Designing a minibinder for an Actinomyces S4 domain protein

The target is an RNA-binding S4 domain-containing protein from Actinomyces.

Target sequence: MATVTQQPSSTEQPSSSRTSSQPSPSCPPVPHLLRVPVQGRIRLGQFLKLADLVRDGAQARAAVQAGDVTVNAVTETRRGHHLDDGDVVVVDLPSGPVAAVVEVSAAGTPAPAGP

Starting binder sequence: SLRERIRRIDRAFEEILRELMRSMRRRGLERITEEELEEFLRRLEERLGEDAREYVEALRERMQFFPYMSGRMQIRGLRKFHRRYLRALAEAAQ

Structure prediction before any mutation:
Amino acid sequence: MATVTQQPSSTEQPSSSRTSSQPSPSCPPVPHLLRVPVQGRIRLGQFLKLADLVRDGAQARAAVQAGDVTVNAVTETRRGHHLDDGDVVVVDLPSGPVAAVVEVSAAGTPAPAGP
Amino acid sequence: SLRERIRRIDRAFEEILRELMRSMRRRGLERITEEELEEFLRRLEERLGEDAREYVEALRERMQFFPYMSGRMQIRGLRKFHRRYLRALAEAAQ
């Protein structure tokens, strides 16, 4: 969400003296969100199960279709939506919200292949 | 009494939530801002005092997730938290 309001703009320059202005977009970090490692590309429905944000696939389907799931604060209604490294997924369960952060390990550790 | 405490918490919640939702609609944005959430909590503490200390503390923990929720989800989440908290409070008296 772009903030173009200039009212409270007593901006302190970044403390680092180099041009270090390539941080990820300023999603406010949520402290202590569980980071869930995944290998390669993962779809939202699979991530919900992997991260234990839902009990099973039926619950994943129901939550996503009801609009009870967000990715980076945007409601996502497609279980096939591909997730990226750093995505924050929230599920609004009857017991309350649960959340996790996608941590993609694209290099170095492929899933072991079965025969 | 516990029943009176539950009714006071419920009334305060519904009144303050209604005002929050009205404010959100005037802004044209559905999301609850961090300032609006802090004001919501402050008004609950002011209205309920000692009766809601634990309620407000528990709700503050949920605020950690609100930046990552849509406005519709935030409102539903507040209502779900509220109902579960009051139910748990009533059950603890047994």
């Amino acid at each position: 969400m772009a903030t173009v309001t200039q009212q409270p703009s007593s901006t302190e320059q970044p403390s680092s003296s180099r041009t270090s202005s390539q941080p990820s977009p300023s999603c406010p970090p949520v402290p202590h969100l569980l980071r869930v490692p995944v290998q390669g590309r993962i779809r939202l429905g699979q991530f919900l199960k992997l991260a234990d944000l839902v009990r099973d696939g039926a619950q994943a389907r129901a939550a996503v279709q009801a609009g009870d799931v967000t990715v980076n604060a945007v409601t996502e209604t497609r279980r096939g939506h591909h997730l990226d490294d750093g995505d924050v997924v929230v599920v609004d369960l009857p017991s309350g919200p649960v959340a996790a952060v996608v941590e993609v390990s694209a290099a170095g550790t492929p899933a072991p292949a079965g025969p | 009494s516990l029943r009176e405490r539950i009714r006071r918490i419920d009334r305060a919640f519904e009144e303050i939530l209604r005002e929050l939702m009205r404010s959100m609609r005037r802004r044209g944005l559905e999301r609850i801002t961090e300032e609006e959430l802090e004001e919501f909590l402050r008004r609950l503490e002011e209205r309920l005092g000692e009766d809601a200390r634990e309620y407000v503390e528990a709700l503050r923990e949920r605020m950690q997730f609100f930046p990552y929720m849509s406005g519709r989800m935030q409102i539903r989440g507040l209502r779900k938290f509220h109902r579960r908290y009051l139910r748990a409070l009533a059950e603890a008296a047994q």

All structures and binding effects described here are computed, and none has been measured.

Round 1. Does changing the binder's Gln64→Asn and Tyr68→His enhance predicted affinity over the incumbent, the best design so far?

Result: No, it is comparable, and the starting design stays. Asn64, in helix 3, only grazes the target, as glutamine did. In the following loop, His68 loses packing against target Val30 but keeps Val88 and the backbone hydrogen bond to target Thr70, which may be enough.

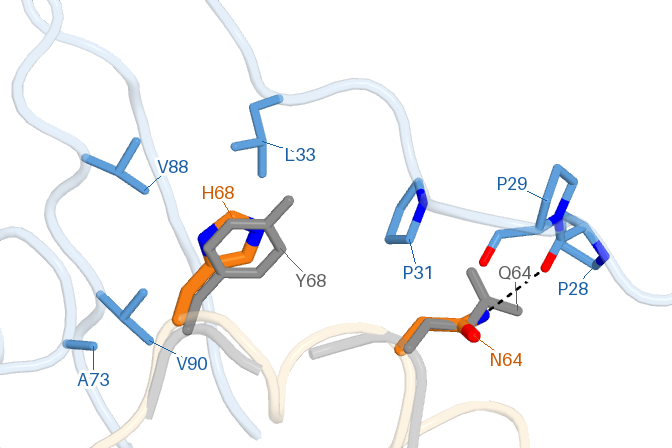
Gln64→Asn and Tyr68→His near target Pro31 and Val88, with old side chains gray, new ones orange and target residues blue. Only one of the repeated predictions is pictured each time, with dashes for its possible hydrogen bonds; the text counts only contacts that most of the models share.

Round 2. Do Arg62→Leu, Pro67→Arg and Tyr68→Gly damage the interface?

Result: Yes, binding likely suffers, and the changes are dropped. Arg62 lay against target Pro97, and Tyr68 against target Val30 and Val88, but the variant cannot be placed reliably. Removing a proline while adding a glycine may make the loop too flexible.

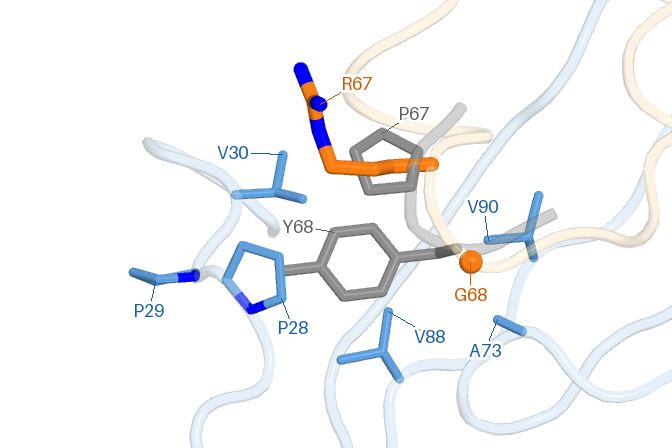
Pro67→Arg and Tyr68→Gly near target Val30, Ala73 and Val88.

Round 3. Would Arg62→Tyr and Arg84→Gly make the binder bind any differently?

Result: No, predicted binding is essentially the same, so the incumbent remains. Tyrosine takes over arginine's packing on target Pro97. Gly84, in helix 4, gives up a hydrogen bond to the backbone of target Pro94, suggesting that this bond is dispensable.

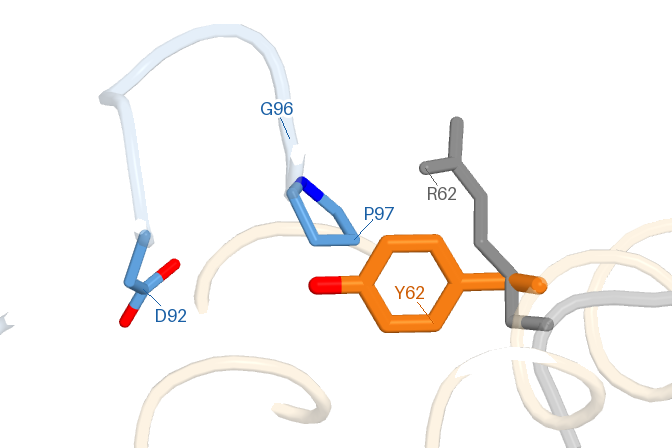
Arg62→Tyr beside target Asp92, Gly96 and Pro97.

Round 4. Could Gly77→Ser and Lys80→Arg cost the binder some of its grip?

Result: No, the modelled grip tightens, and this becomes the incumbent. Both residues lie in helix 4. Gly77 only brushed target Asp92, whereas serine hydrogen-bonds to it. Lys80 formed a salt bridge with Asp92 alone; arginine's broad charged tip bridges target Asp68 too and bonds to the Asp92 backbone. Either change or both may supply the gain.

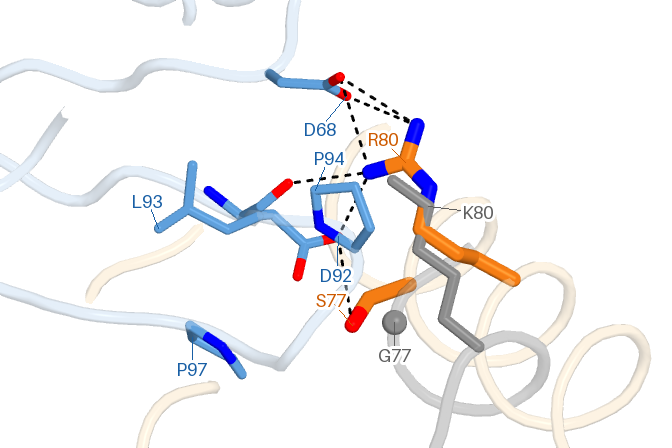
Gly77→Ser and Lys80→Arg facing target Asp68 and Asp92.

Round 5. Do Tyr68→Phe and Arg80→Glu give enhanced affinity?

Result: No, predicted affinity is greatly diminished, and both are discarded. No dependable binding arrangement emerges. Phenylalanine keeps the ring that met target Val88 and Val90, so the likelier cause is glutamate, which brings negative charge to where Arg80 paired with two target aspartates.

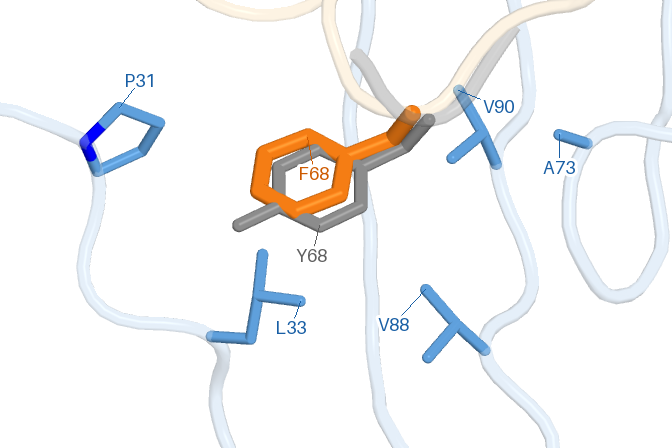
Tyr68→Phe near target Leu33, Val88 and Val90.

Round 6. Is Ser70→Thr harmful to the interface?

Result: No, it likely benefits binding and is carried forward. This loop serine hydrogen-bonded to target Thr75, while threonine only skims target Thr70, Ala73 and Thr75. Binder Phe65 gains target Val98, but binder Met73 loses packing on target residues 90 to 92. The contacts offer no clear explanation; the branched side chain may steady the loop.

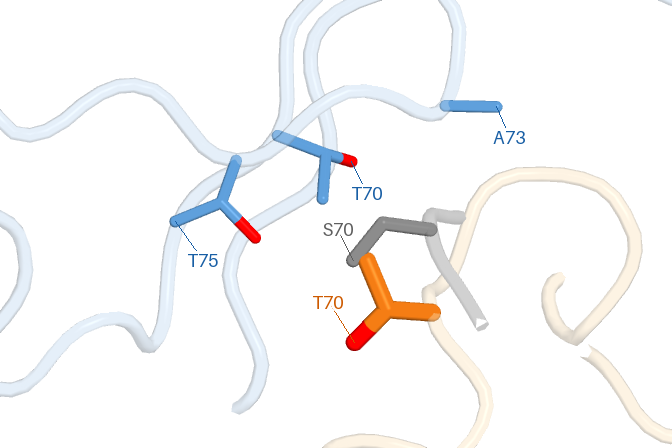
Ser70→Thr near target Thr70, Ala73 and Thr75.

Round 7. Would Phe65→Ile, Arg76→Asn and Arg80→Tyr alter how strongly the binder binds?

Result: Yes, it is predicted to bind more weakly, so the incumbent stands. The binder shifts. In helix 3, Ile65 keeps target Ala99 and reaches Pro31 but loses Leu33, Pro97 and Val98. Asn76 hydrogen-bonds to target Asp92, and Tyr80 rests on target residues 94 to 96. These contacts apparently cannot replace the lost ring and both arginines' salt bridges.

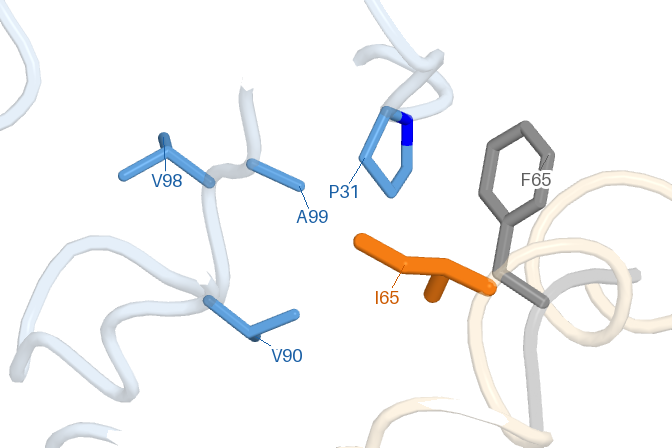
Phe65→Ile near target Pro31, Val98 and Ala99.

Round 8. Might Met21→Arg and Arg62→Met loosen the grip?

Result: No, the computed grip stays about as before, and neither is adopted. Position 21, in helix 1, makes no lasting target contact either way. Met62 still packs on target Pro97 but forfeits the salt bridge Arg62 now makes with target Asp92. The binder shifts, and new contacts from its Arg80 and Arg84 to target residues 93 to 95 may compensate.

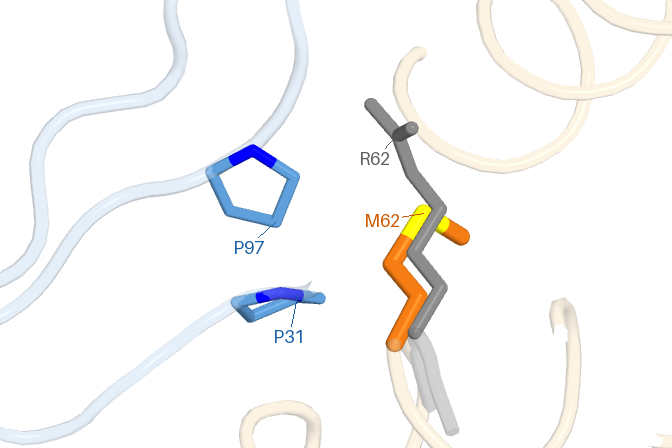
Arg62→Met near target Pro31 and Pro97.

Round 9. Does the variant with Pro67→Leu, Ser77→Asp and Arg80→Lys show enhanced affinity?

Result: No, predicted affinity falls sharply, and it is set aside. Its position on the target is uncertain. Asp77 would put a like charge beside target Asp92, where serine made a hydrogen bond. Lys80 also undoes an earlier change and Leu67 removes the loop's proline, so the cause is not isolated.

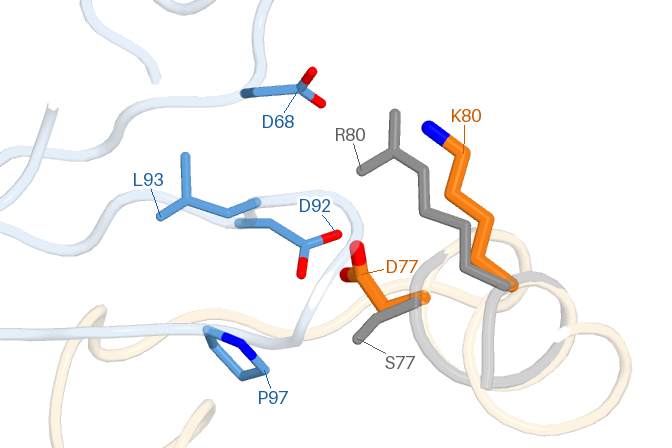
Ser77→Asp and Arg80→Lys near target Asp68 and Asp92.

Round 10. Do Ser23→Arg and Glu61→Arg impair the interface?

Result: No, binding likely holds, and the incumbent is retained. Neither position, in helices 1 and 3 respectively, steadily touches the target before or after. The added positive charge seems to find no partner.

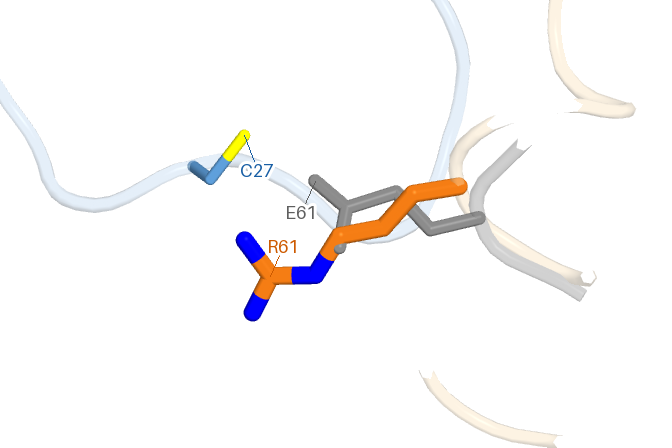
Glu61→Arg with target Cys27.

Round 11. Would binding differ with Arg62→Lys, Met69→Gly and Ser77→Pro?

Result: Yes, it is expected to be much weaker, and all are rejected. No trustworthy complex is predicted. Glycine removes the loop side chain that lay against target Val90, Asp92 and Pro97. Proline cannot make serine's bond to Asp92 and may distort helix 4. Either seems more disruptive than Lys62, which preserves the charge.

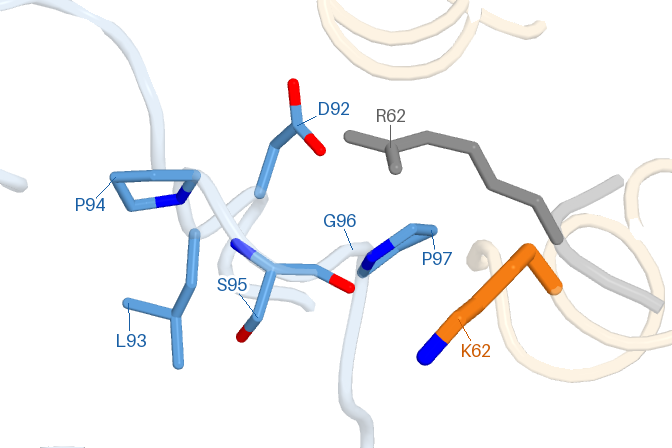
Arg62→Lys near target Asp92, Leu93 and Pro97.

Round 12. Could Met63→Gly cost the binder any grip?

Result: Yes, the predicted grip loosens, so methionine stays. Neither residue holds a contact with the target, yet nearby binder Phe65 loses its packing on target Val98. Glycine may destabilize helix 3, which presents that ring.

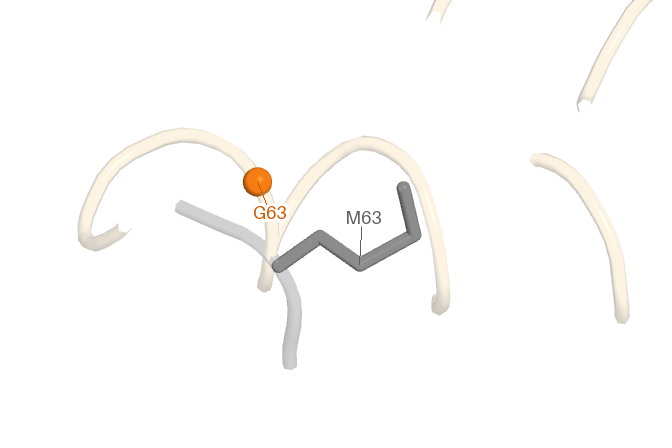
Met63→Gly, with no target residue close enough to draw.

Round 13. Do Arg31→Lys, Phe65→Tyr and Tyr68→Ala enhance affinity over the incumbent?

Result: Yes, predicted affinity is enhanced, and all three are kept. Loop residue 31 trades a hydrogen bond to the backbone of target Ala73 for glancing contact. Tyr65 keeps target Pro97, Val98 and Ala99 and exchanges Leu33 for Pro31. Ala68 sheds packing on target Leu33, Val88 and Val90 but retains the backbone bond to target Thr70. Binder Met73 also regains target Asp92. A smaller residue 68 may let its neighbors settle better, though this round cannot assign credit.

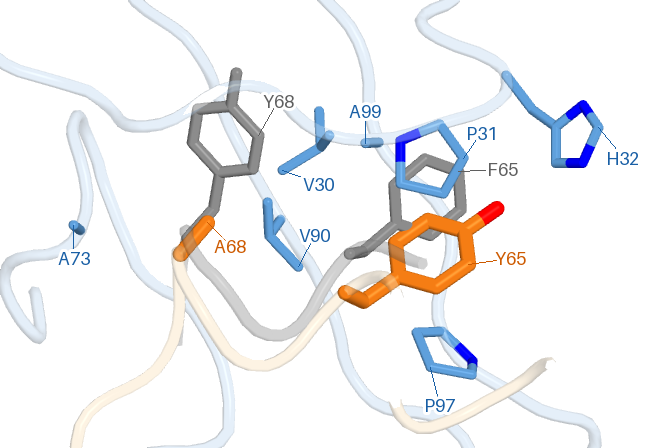
Phe65→Tyr and Tyr68→Ala near target Pro31, Val90, Pro97 and Ala99.

Round 14. Is the interface damaged by Glu61→Arg, Arg62→Met and Ala68→Tyr?

Result: Yes, binding likely suffers badly, and the incumbent stays. Arg61 remains out of contact, and Met62 loses arginine's bonds to target Asp92 and Leu93. Tyr68 recovers target Leu33, Val88 and Val90, but binder Met69 and Ser77 lose Asp92. Since the first two changes were tolerated in earlier variants, suspicion falls on the tyrosine.

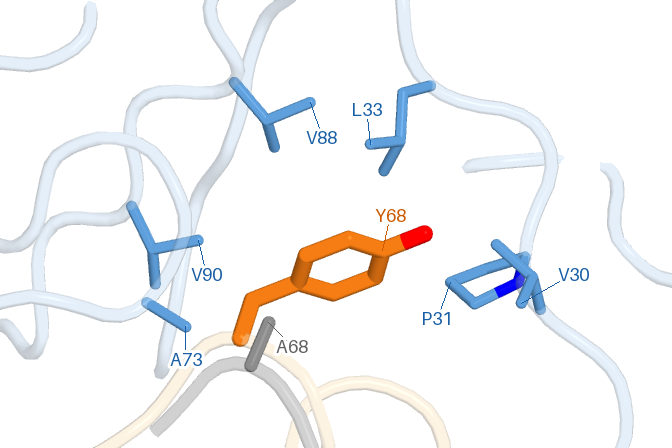
Ala68→Tyr near target Leu33, Val88 and Val90.

Round 15. Would Lys31→Glu and Tyr65→Leu change the strength of binding?

Result: Yes, modelled binding is far weaker, and the pair is dropped. Glu31 loses lysine's light touch on target Pro28 and Ala73. Leu65 still meets target Pro97, Val98 and Ala99 but misses Pro31. The charge reversal, the lost ring or both could be responsible.

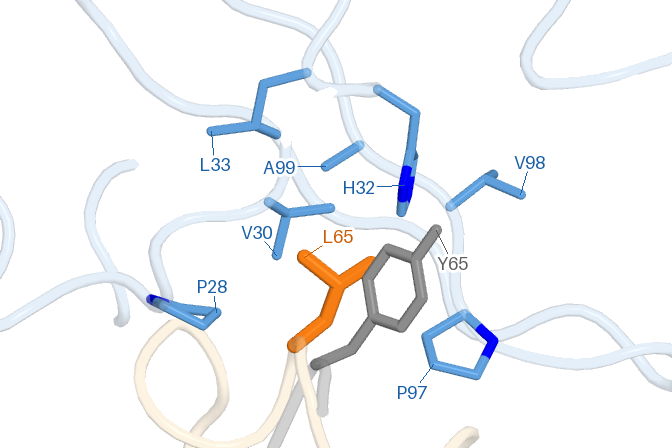
Tyr65→Leu near target Pro97, Val98 and Ala99.

Round 16. Could Lys31→Gln, Met69→Leu and Arg80→Glu weaken the grip?

Result: Yes, the predicted grip loosens greatly, and none is kept. The variant has no reliable placement. Branched leucine might fit target Asp92 and Pro97 less well than methionine, but repulsion between Glu80 and the target's aspartates is the stronger suspect, as in round 5.

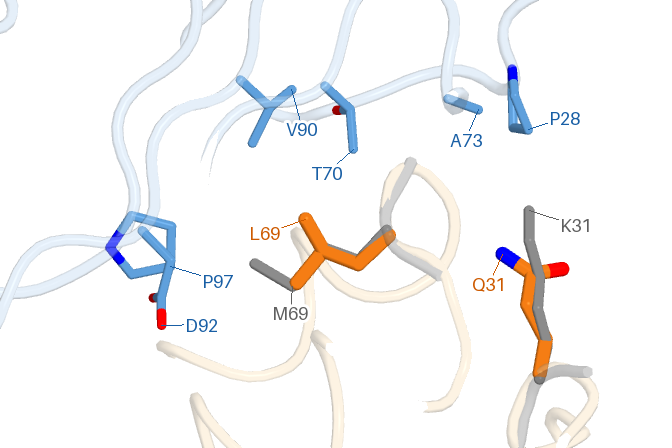
Lys31→Gln and Met69→Leu near target Pro28, Ala73, Asp92 and Pro97.

Round 17. Does Tyr65→Leu alone enhance affinity?

Result: No, computed affinity is much diminished, so tyrosine stays. Leucine keeps target residues 97 to 99 and touches Val30 instead of Pro31. Binder Gln64 also loses Pro31, and binder Met73 loses target Asp92. This change could account for round 15 by itself; a flat ring probably suits the proline-rich surface better.

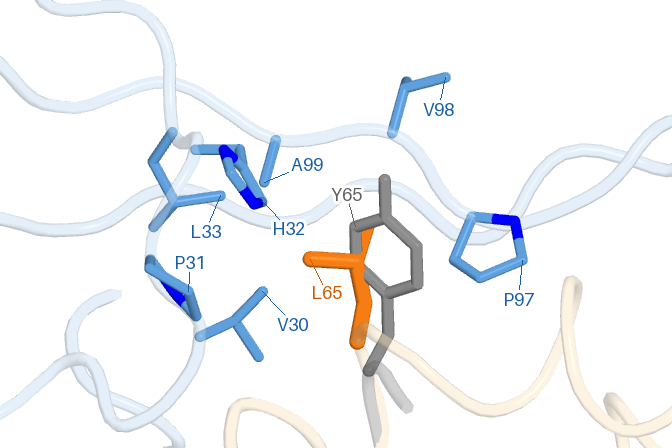
Tyr65→Leu among target Val30, Pro31, Pro97 and Ala99.

Round 18. Does Ala68→Tyr alone damage the interface?

Result: Yes, binding likely suffers severely, and alanine stays. Tyrosine keeps the backbone bond and adds packing on target Val88 and Val90, but binder Met69 loses target Pro97 and binder Met73 loses target Asp92. Earlier incumbents accommodated Tyr68, so its cost may depend on the changes made in round 13, perhaps Tyr65 nearby.

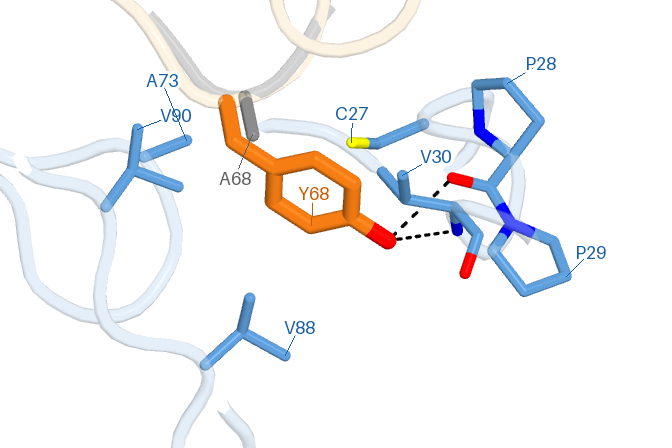
Ala68→Tyr near target Val30, Val88 and Val90.

The best design overall comes from round 13. It carries Arg31→Lys, Phe65→Tyr, Tyr68→Ala, Ser70→Thr, Gly77→Ser and Lys80→Arg, and is predicted to bind far better than the start, with a confidently modelled interface.

Final binder sequence: SLRERIRRIDRAFEEILRELMRSMRRRGLEKITEEELEEFLRRLEERLGEDAREYVEALRERMQYFPAMTGRMQIRSLRRFHRRYLRALAEAAQ

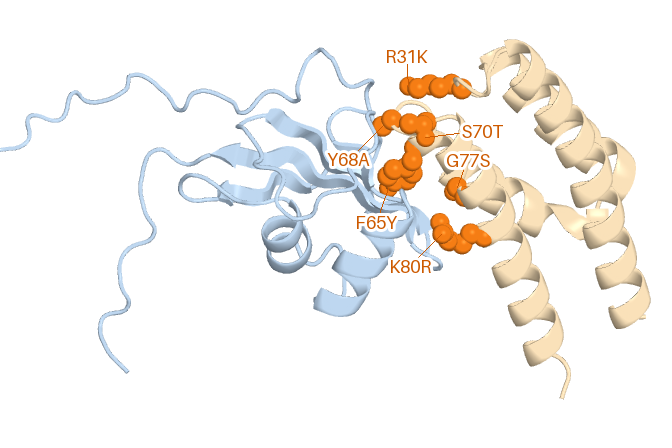
The final complex, with the target pale blue, the binder pale orange and side chains that differ from the start as orange spheres.

The predictions favor a binder that meets target Asp68 and Asp92 with positive charges and hydrogen-bond donors: Arg76, Ser77 and Arg80, joined by Arg62, which was replaceable in earlier designs. They also favor an aromatic ring at binder position 65, against target Pro31 and Pro97 to Ala99. In the loop, they prefer threonine at 70 and, alongside Tyr65, a small alanine at 68 whose backbone bonds to target Thr70. Binder Met69 and Met73 supply packing around target Asp92.

The clearest things to avoid in this design are leucine at 65, tyrosine at 68 and glycine at 63 in helix 3. Acidic residues at 77 or 80 also look unfavorable, although they were tried only with other changes.